# Refining a minibinder against a bacterial nuclease

A glutamine on one of the target's strands offers a polar foothold beside a row of nonpolar side chains. The target is a putative bacterial pre-16S rRNA nuclease, and the binder is a helical protein of 71 residues.

Target sequence: MRILALDYGRKRVGVALTDPLAIIAQPLPFMAMHKEIITDIIGLIQDKQVAKIIVGLPLTMKGTDSEMTQEARDFARSIEQACSVPVVLYDERCTSSSANDALLQGNVSRQKRKQLVDSIAASILLQAYLEEHGS

Starting binder: DDEDAKKEIIELLKEIRELIRKLKGPEEEFISTVEYFYELLKDKEGRPPLKELLKLVIRRLKKIIEKEEAQ

Modelled complex:
Amino acid sequence: MRILALDYGRKRVGVALTDPLAIIAQPLPFMAMHKEIITDIIGLIQDKQVAKIIVGLPLTMKGTDSEMTQEARDFARSIEQACSVPVVLYDERCTSSSANDALLQGNVSRQKRKQLVDSIAASILLQAYLEEHGS
Amino acid sequence: DDEDAKKEIIELLKEIRELIRKLKGPEEEFISTVEYFYELLKDKEGRPPLKELLKLVIRRLKKIIEKEEAQ
Repeated sequence: MRILALDYGRKRVGVALTDPLAIIAQPLPFMAMHKEIITDIIGLIQDKQVAKIIVGLPLTMKGTDSEMTQEARDFARSIEQACSVPVVLYDERCTSSSANDALLQGNVSRQKRKQLVDSIAASILLQAYLEEHGS
Repeated sequence: DDEDAKKEIIELLKEIRELIRKLKGPEEEFISTVEYFYELLKDKEGRPPLKELLKLVIRRLKKIIEKEEAQ
């Protein structure tokens, strides 16, 4: 019913969630990274009756893995192993170029980044996924 | 600058509200989502990516409405 998007980061996970019809992506507060984060994510999945999980895949510009990419894959695998809800890795380069450029400009100001900026980035990723796959 | 960005976002939210009202069926979740987006306007650092998200939402809502009207 709802789709959850997670934007992995070493200190924070950006979070976005759809309505029950998976039409609109809405930002949620980020989750601070900690030892029990997978448990907290499973609780959110159950509480919101999440039917699918999207984990952003931060490939390099050449389409190859970086260290951050591998961490995102491991994060997705940990969630997949902890629940029965499908986890999909979504290539962050698949967003439209104008939306992606706006996200990159926002990311350049990361030194004073707030919870909202990280969560809005996850929402844009999720909205792009919906546009590509939500018929 | 900042006031211009805020005004633009408010106009996008008005358009989203109108598009949601054209959708068939009870869409209370959508209305709550628009109200939540209004709360985000006070966070200046999030306004540029919020604007881009709202543009994507408008594009998707227009597509859904067009499909329903073509049926």

That glutamine is the target's Gln26. The binder's second helix lies across it, while the third runs along the target's helices. Every structure and outcome here comes from prediction, with no laboratory measurement behind it. Each step makes one or more swaps in the parent, the best binder so far, and is compared with that parent.

## Step 1: T33D+L61W

Problem: What follows from putting aspartate in the binder's second helix and tryptophan in its third?

Solution: T33D+L61W is expected to be a far weaker binder. In the parent, Thr33 hydrogen-bonds to and rests against the target's Gln26, while Leu61 only grazes the target's Ile23. The variant has no reliable pose. Either a buried charge or added bulk could be responsible.

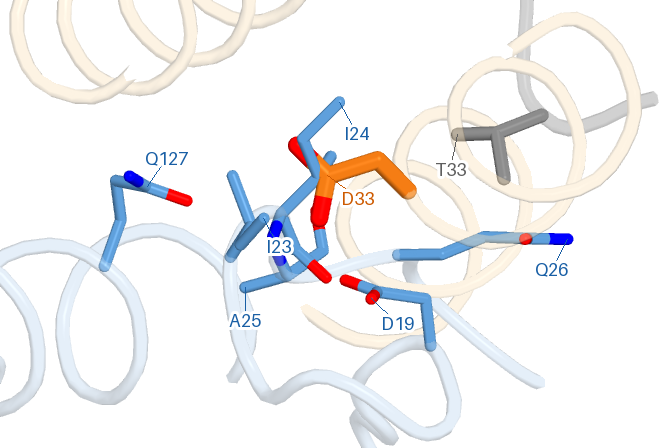
T33D overlaid on the parent's pose near target Gln26, with the old side chain gray, the new one orange and target residues blue. These views use one predicted model apiece and draw its polar contacts as dashes; some don't hold up in repeat predictions, and the text doesn't count them.

## Step 2: R59W

Problem: Can tryptophan replace an arginine on the binder's third helix?

Solution: R59W is a much poorer predicted binder. Arg59 lies against the target's Glu131, and with tryptophan the model finds no convincing placement. A flexible, positive side chain probably suits this acidic neighbor better than a rigid ring.

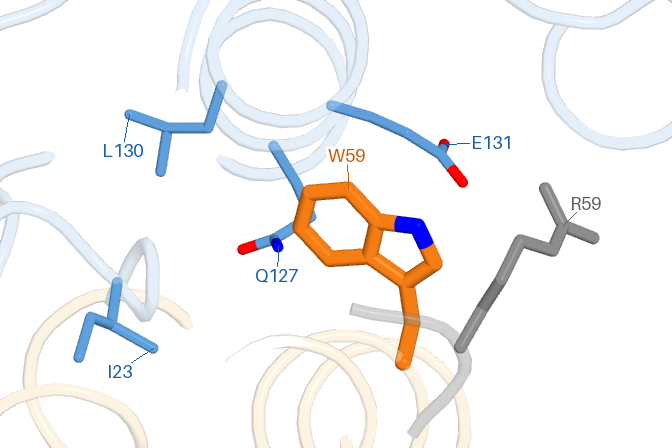
R59W overlaid on the parent's pose, near target Leu130 and Glu131.

## Step 3: E45M

Problem: How does methionine fare at the start of the binder's third helix?

Solution: Expect a far weaker binder from E45M. Glu45 only brushes the target's Lys112, Arg113 and Val117, yet the variant's pose becomes uncertain. Such light contacts explain little, though losing a negative charge near basic residues may matter.

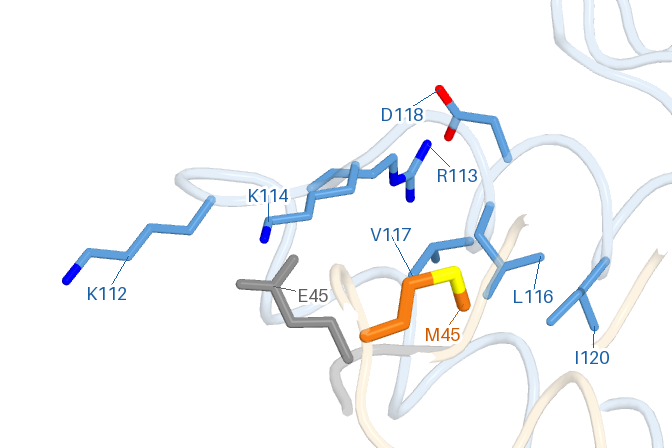
E45M overlaid on the parent's pose, near target Lys112, Arg113 and Val117.

## Step 4: Y36T

Problem: What if a tyrosine on the binder's second helix shrinks to threonine?

Solution: Y36T makes a much poorer predicted binder. Tyr36 covers the target's Gln26 and Pro27 and hydrogen-bonds to that proline's backbone. Threonine gives no dependable pose, presumably because it keeps a hydroxyl but lacks the ring's reach and surface.

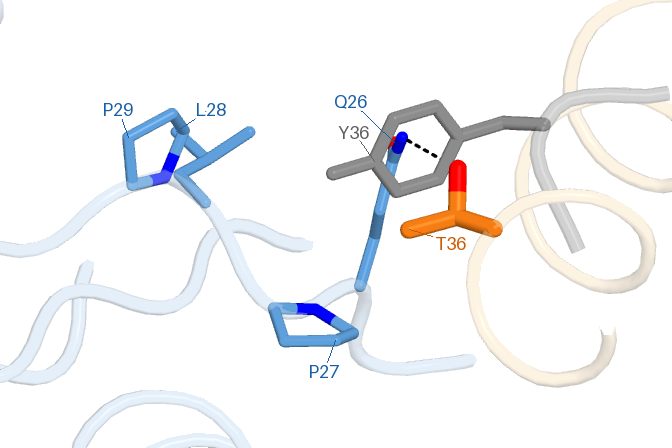
Y36T beside target Gln26 and Pro27.

## Step 5: E29I

Problem: Does isoleucine suit a glutamate's place early in the binder's second helix?

Solution: E29I is expected to be a much weaker binder. Glu29 forms a salt bridge with the target's Arg2 and leans on its Pro20. Isoleucine cannot pair with a charge, which may be why no trustworthy complex emerges.

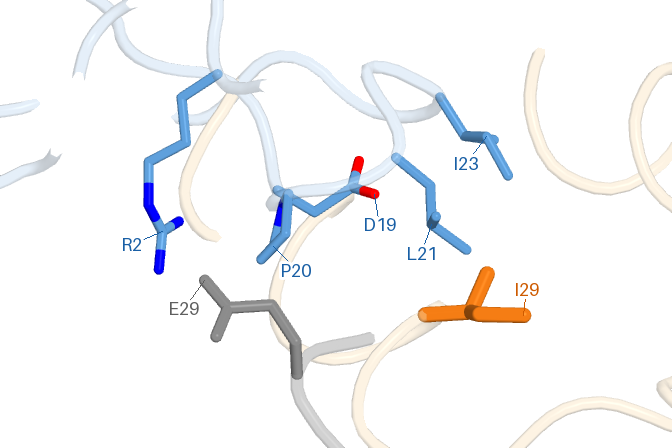
E29I overlaid on the parent's pose, near target Arg2 and Pro20.

## Step 6: R60Q

Problem: Can glutamine stand in for arginine at position 60, on the binder's third helix?

Solution: The R60Q variant is a far poorer predicted binder. Arg60 hydrogen-bonds to the backbone of the target's Ala22, Ile23 and Leu130, and presses against the last two. Glutamine yields no settled pose; shorter and with fewer donors, it probably cannot bridge that loop and helix.

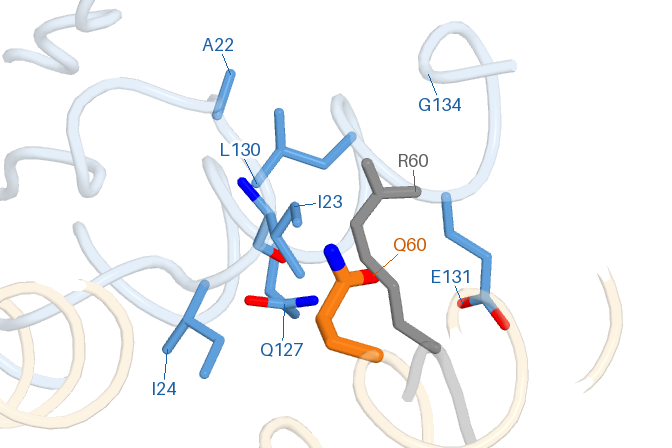
R60Q overlaid on the parent's pose, near target Ala22, Ile23 and Leu130.

## Step 7: F30V

Problem: What does valine do in place of a phenylalanine on the binder's second helix?

Solution: With F30V, the design is expected to be a far weaker binder. Phe30 nestles against the target's loop at Asp19, Leu21 and Ile23, whereas the variant cannot be placed confidently. Valine may be too short, and its branching near the backbone is unfavorable in helices.

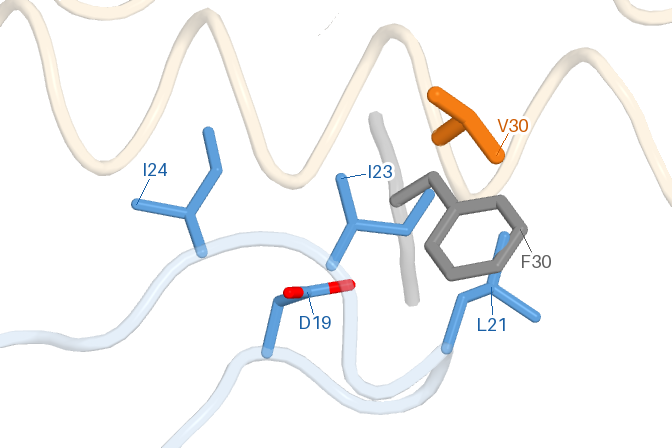
F30V beside target Asp19, Leu21 and Ile23.

## Step 8: P48A+K67E

Problem: What comes of alanine early in the binder's third helix and glutamate near its end?

Solution: P48A+K67E is a better predicted binder and becomes the parent. Pro48 has no consistent target contact, but Ala48 sits against the target's Ala102. Binder position 67 skims the target's Ser135 with either residue. Alanine may let the helices fit closely, although neither swap is tested alone.

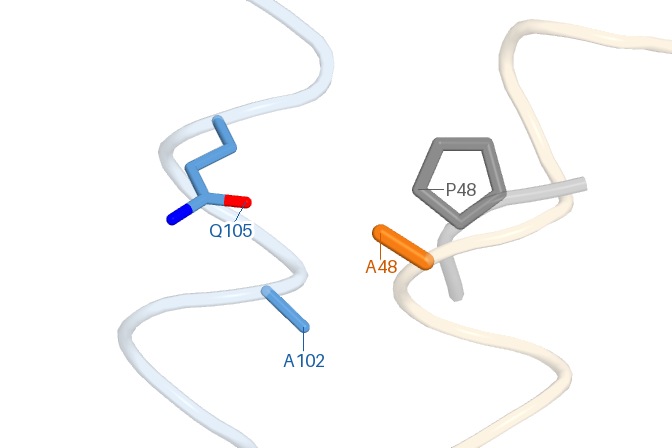
P48A beside target Ala102 and Gln105.

## Step 9: I20V

Problem: What happens when an isoleucine in the binder's first helix loses one carbon?

Solution: I20V is a comparable predicted binder, so the parent stays. Both side chains scarcely reach the target's Ile24. Contacts appear elsewhere, including the bridge from binder Glu29 to target Arg2, without altering the outcome.

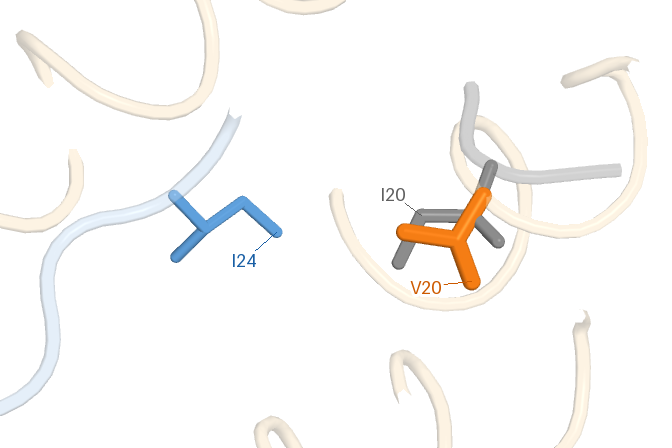
I20V near target Ile24.

## Step 10: L53T

Problem: How does threonine compare with leucine midway along the binder's third helix?

Solution: L53T is expected to be a much weaker binder. Leu53 fits among the target's Pro27, Ser123, Ile124 and Gln127; threonine merely grazes the middle two. Binder Phe37 picks up target Pro27, but the smaller, polar residue likely leaves this hollow underfilled.

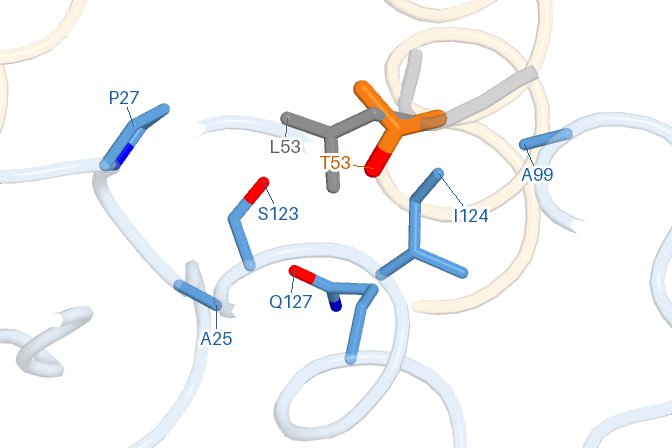
L53T among target Pro27, Ser123, Ile124 and Gln127.

## Step 11: P26A+K63R

Problem: What results from alanine in a binder loop together with arginine in the third helix?

Solution: As a predicted binder, P26A+K63R is about level with the parent, which is kept. Arg63 forms a salt bridge with the target's Glu131, which Lys63 hardly touches in this parent. Ala26 loses the proline's faint contact with target Leu21, and binder Thr33 and Pro49 lose some packing. Gains and losses may cancel.

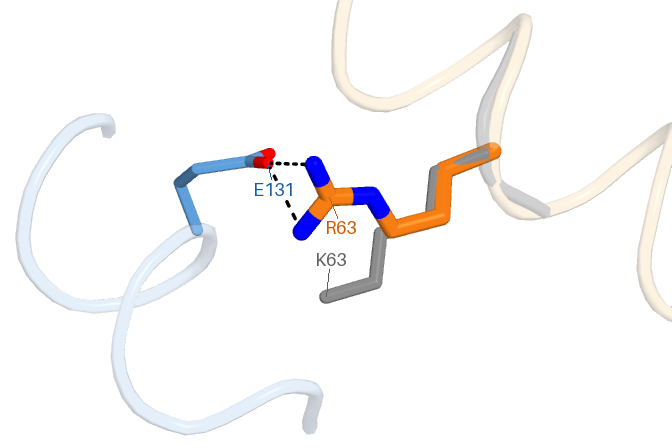
K63R beside target Glu131.

## Step 12: G46E

Problem: What is the effect of giving the binder's Gly46, in the third helix, a glutamate side chain?

Solution: G46E is a poorer predicted binder. Glycine just skims the target's Leu116 and Ile120, while glutamate lies against both and Val117. Binder Pro49 loses target Leu103, and binder Glu52 loses its hydrogen bond to target Ser98. A charge on this nonpolar patch may displace the helix.

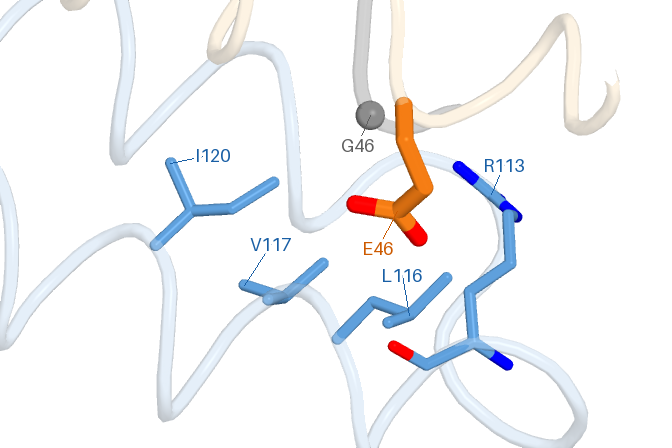
G46E beside target Leu116, Val117 and Ile120.

## Step 13: I64V

Problem: Does valine serve in place of isoleucine late in the binder's third helix?

Solution: I64V is expected to be a similarly strong binder and is not carried forward. Both residues rest on the target's Ile23. Among nearby shifts, binder Leu23 gains that same partner and binder Arg60 loses packing with target Leu130. The extra carbon seems dispensable.

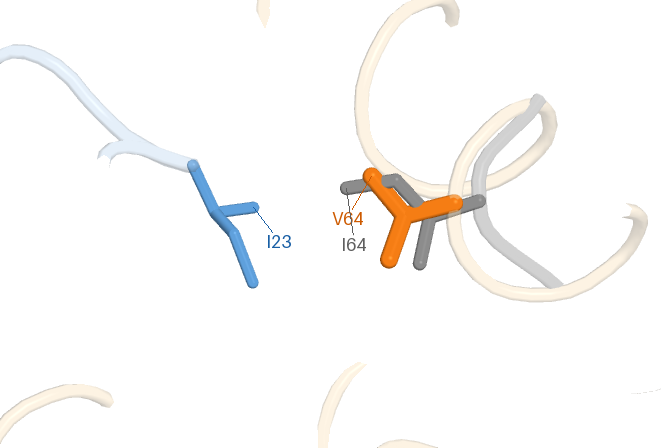
I64V beside target Ile23.

## Step 14: F30L

Problem: How does leucine fare at the binder's position 30?

Solution: F30L is expected to be a stronger binder and takes over as parent. Leucine keeps the ring's current partners, the target's Asp19, Ile23 and Ile24. Binder Pro26 settles against target Leu21, and binder Glu29 engages target Arg2 and Asp19. Leucine may supply the reach that valine lacks while fitting more easily than phenylalanine.

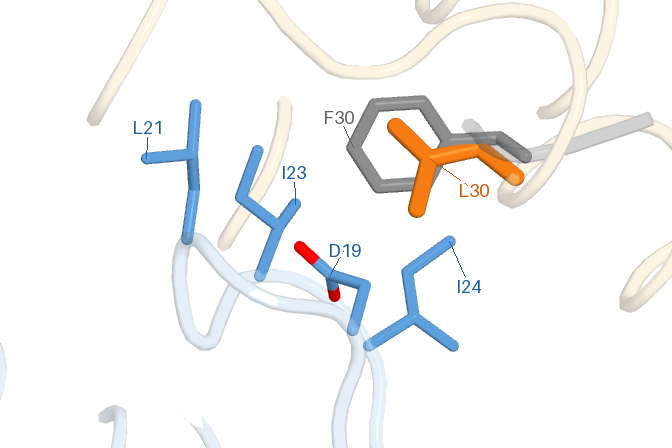
F30L beside target Asp19, Ile23 and Ile24.

## Step 15: L50Y

Problem: What if the binder's Leu50, in the third helix, becomes tyrosine?

Solution: The result of L50Y is a far poorer predicted binder. Either residue only brushes the target's Ile120, so direct contact does not explain it. The bulky ring may rearrange the binder's helices: Thr33, Phe37 and Leu40 gain contacts, while Glu29 loses target Asp19 and Glu52 loses target Ser98.

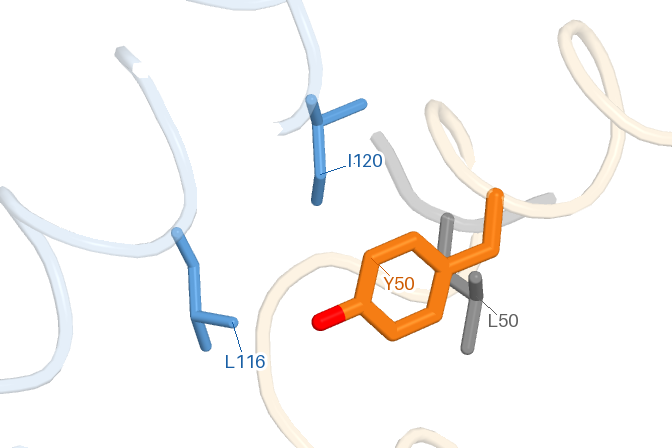
L50Y near target Leu116 and Ile120.

## Step 16: D43F+R59Y

Problem: What do two aromatic swaps do, one in a binder loop and one in the third helix?

Solution: D43F+R59Y is expected to be a weaker binder. Phe43 touches the target's Leu116, as aspartate does. Tyr59 still meets the target's Glu131 but cannot keep arginine's salt bridge. Binder Glu45 also trades target Val108 and Arg113 for Lys114. The lost bridge to target Glu131 echoes R59W, though either swap could contribute.

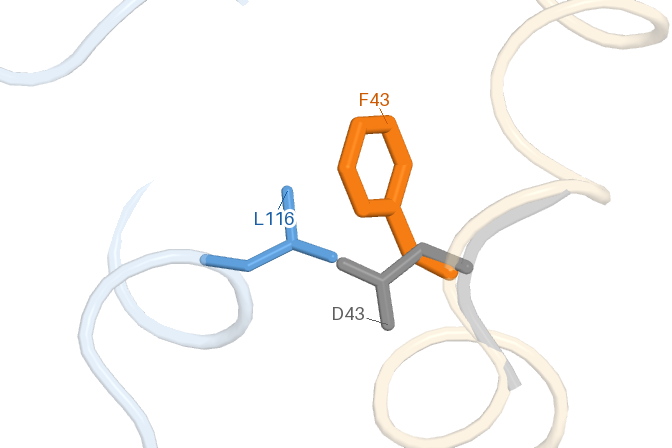
D43F beside target Leu116, with the parent overlaid on the variant's pose.

## Step 17: T33V+E45Y

Problem: How do valine in the binder's second helix and tyrosine in its third work together?

Solution: Together, T33V+E45Y give a poorer predicted binder. Val33 still touches the target's Gln26 but has no hydroxyl to bond with it. Tyr45 lies on the target's Arg113, giving up glutamate's salt bridge there and its contact with target Val108. Either polar loss could account for the decline.

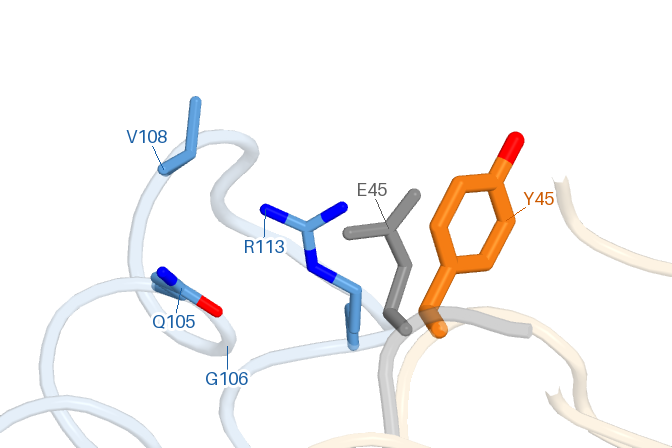
E45Y beside target Val108 and Arg113.

## Step 18: E45Q+L50A

Problem: What follows from glutamine and alanine in the early turns of the binder's third helix?

Solution: A weaker binder is expected from E45Q+L50A. Gln45 loses the target's Arg113 and Val108, only skimming its Gly106 and Val117. Ala50, like leucine, hardly reaches target Ile120, and binder Leu53 loses target Pro27. Every variant lacking Glu45 suggests its charge matters, but here the smaller Ala50 may also loosen the binder.

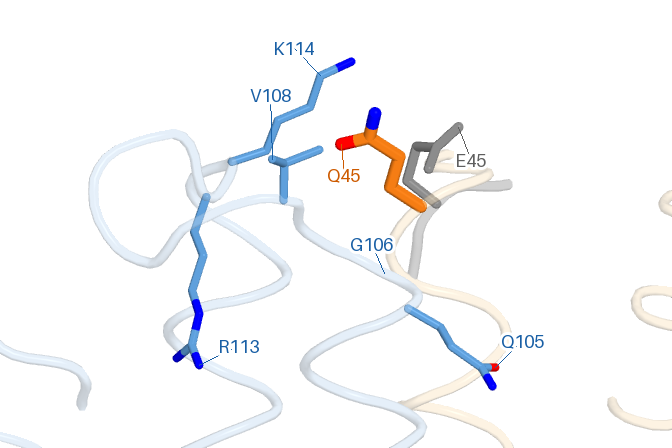
E45Q near target Gly106, Val108 and Arg113.

## What this target wants from a binder

The best design carries F30L+P48A+K67E. It is a far better predicted binder than the start, with a confidently modelled interface.

Final binder: DDEDAKKEIIELLKEIRELIRKLKGPEEELISTVEYFYELLKDKEGRAPLKELLKLVIRRLKKIIEEEEAQ

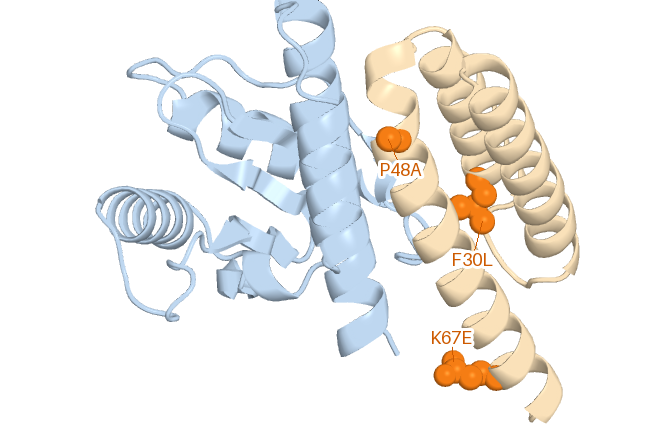
The final complex, with the target pale blue, the binder pale orange and side chains changed from the start as orange spheres.

The predictions favor a well-filled, largely nonpolar center. The binder's Leu30 meets the target's Ile23 and Ile24, its Leu53 fills the hollow by target Ile124, and its large Tyr36 covers target Gln26 and Pro27. Binder Ala48 fits against target Ala102, though its benefit cannot be separated from K67E.

Around that center, they favor matched polar partners: binder Glu29 and Glu45 for target Arg2 and Arg113, binder Arg59 for target Glu131, and the long binder Arg60 for the backbone of target Ala22 and Ile23. Binder Thr33 supplies a hydroxyl to target Gln26, but is only tested in paired swaps.

Valine is tolerated at binder positions 20 and 64. The predictions argue against short, branched residues at binder positions 30, 36 and 53, glutamate at 46, tyrosine at 50, and removing the charges at 29, 45, 59 or 60.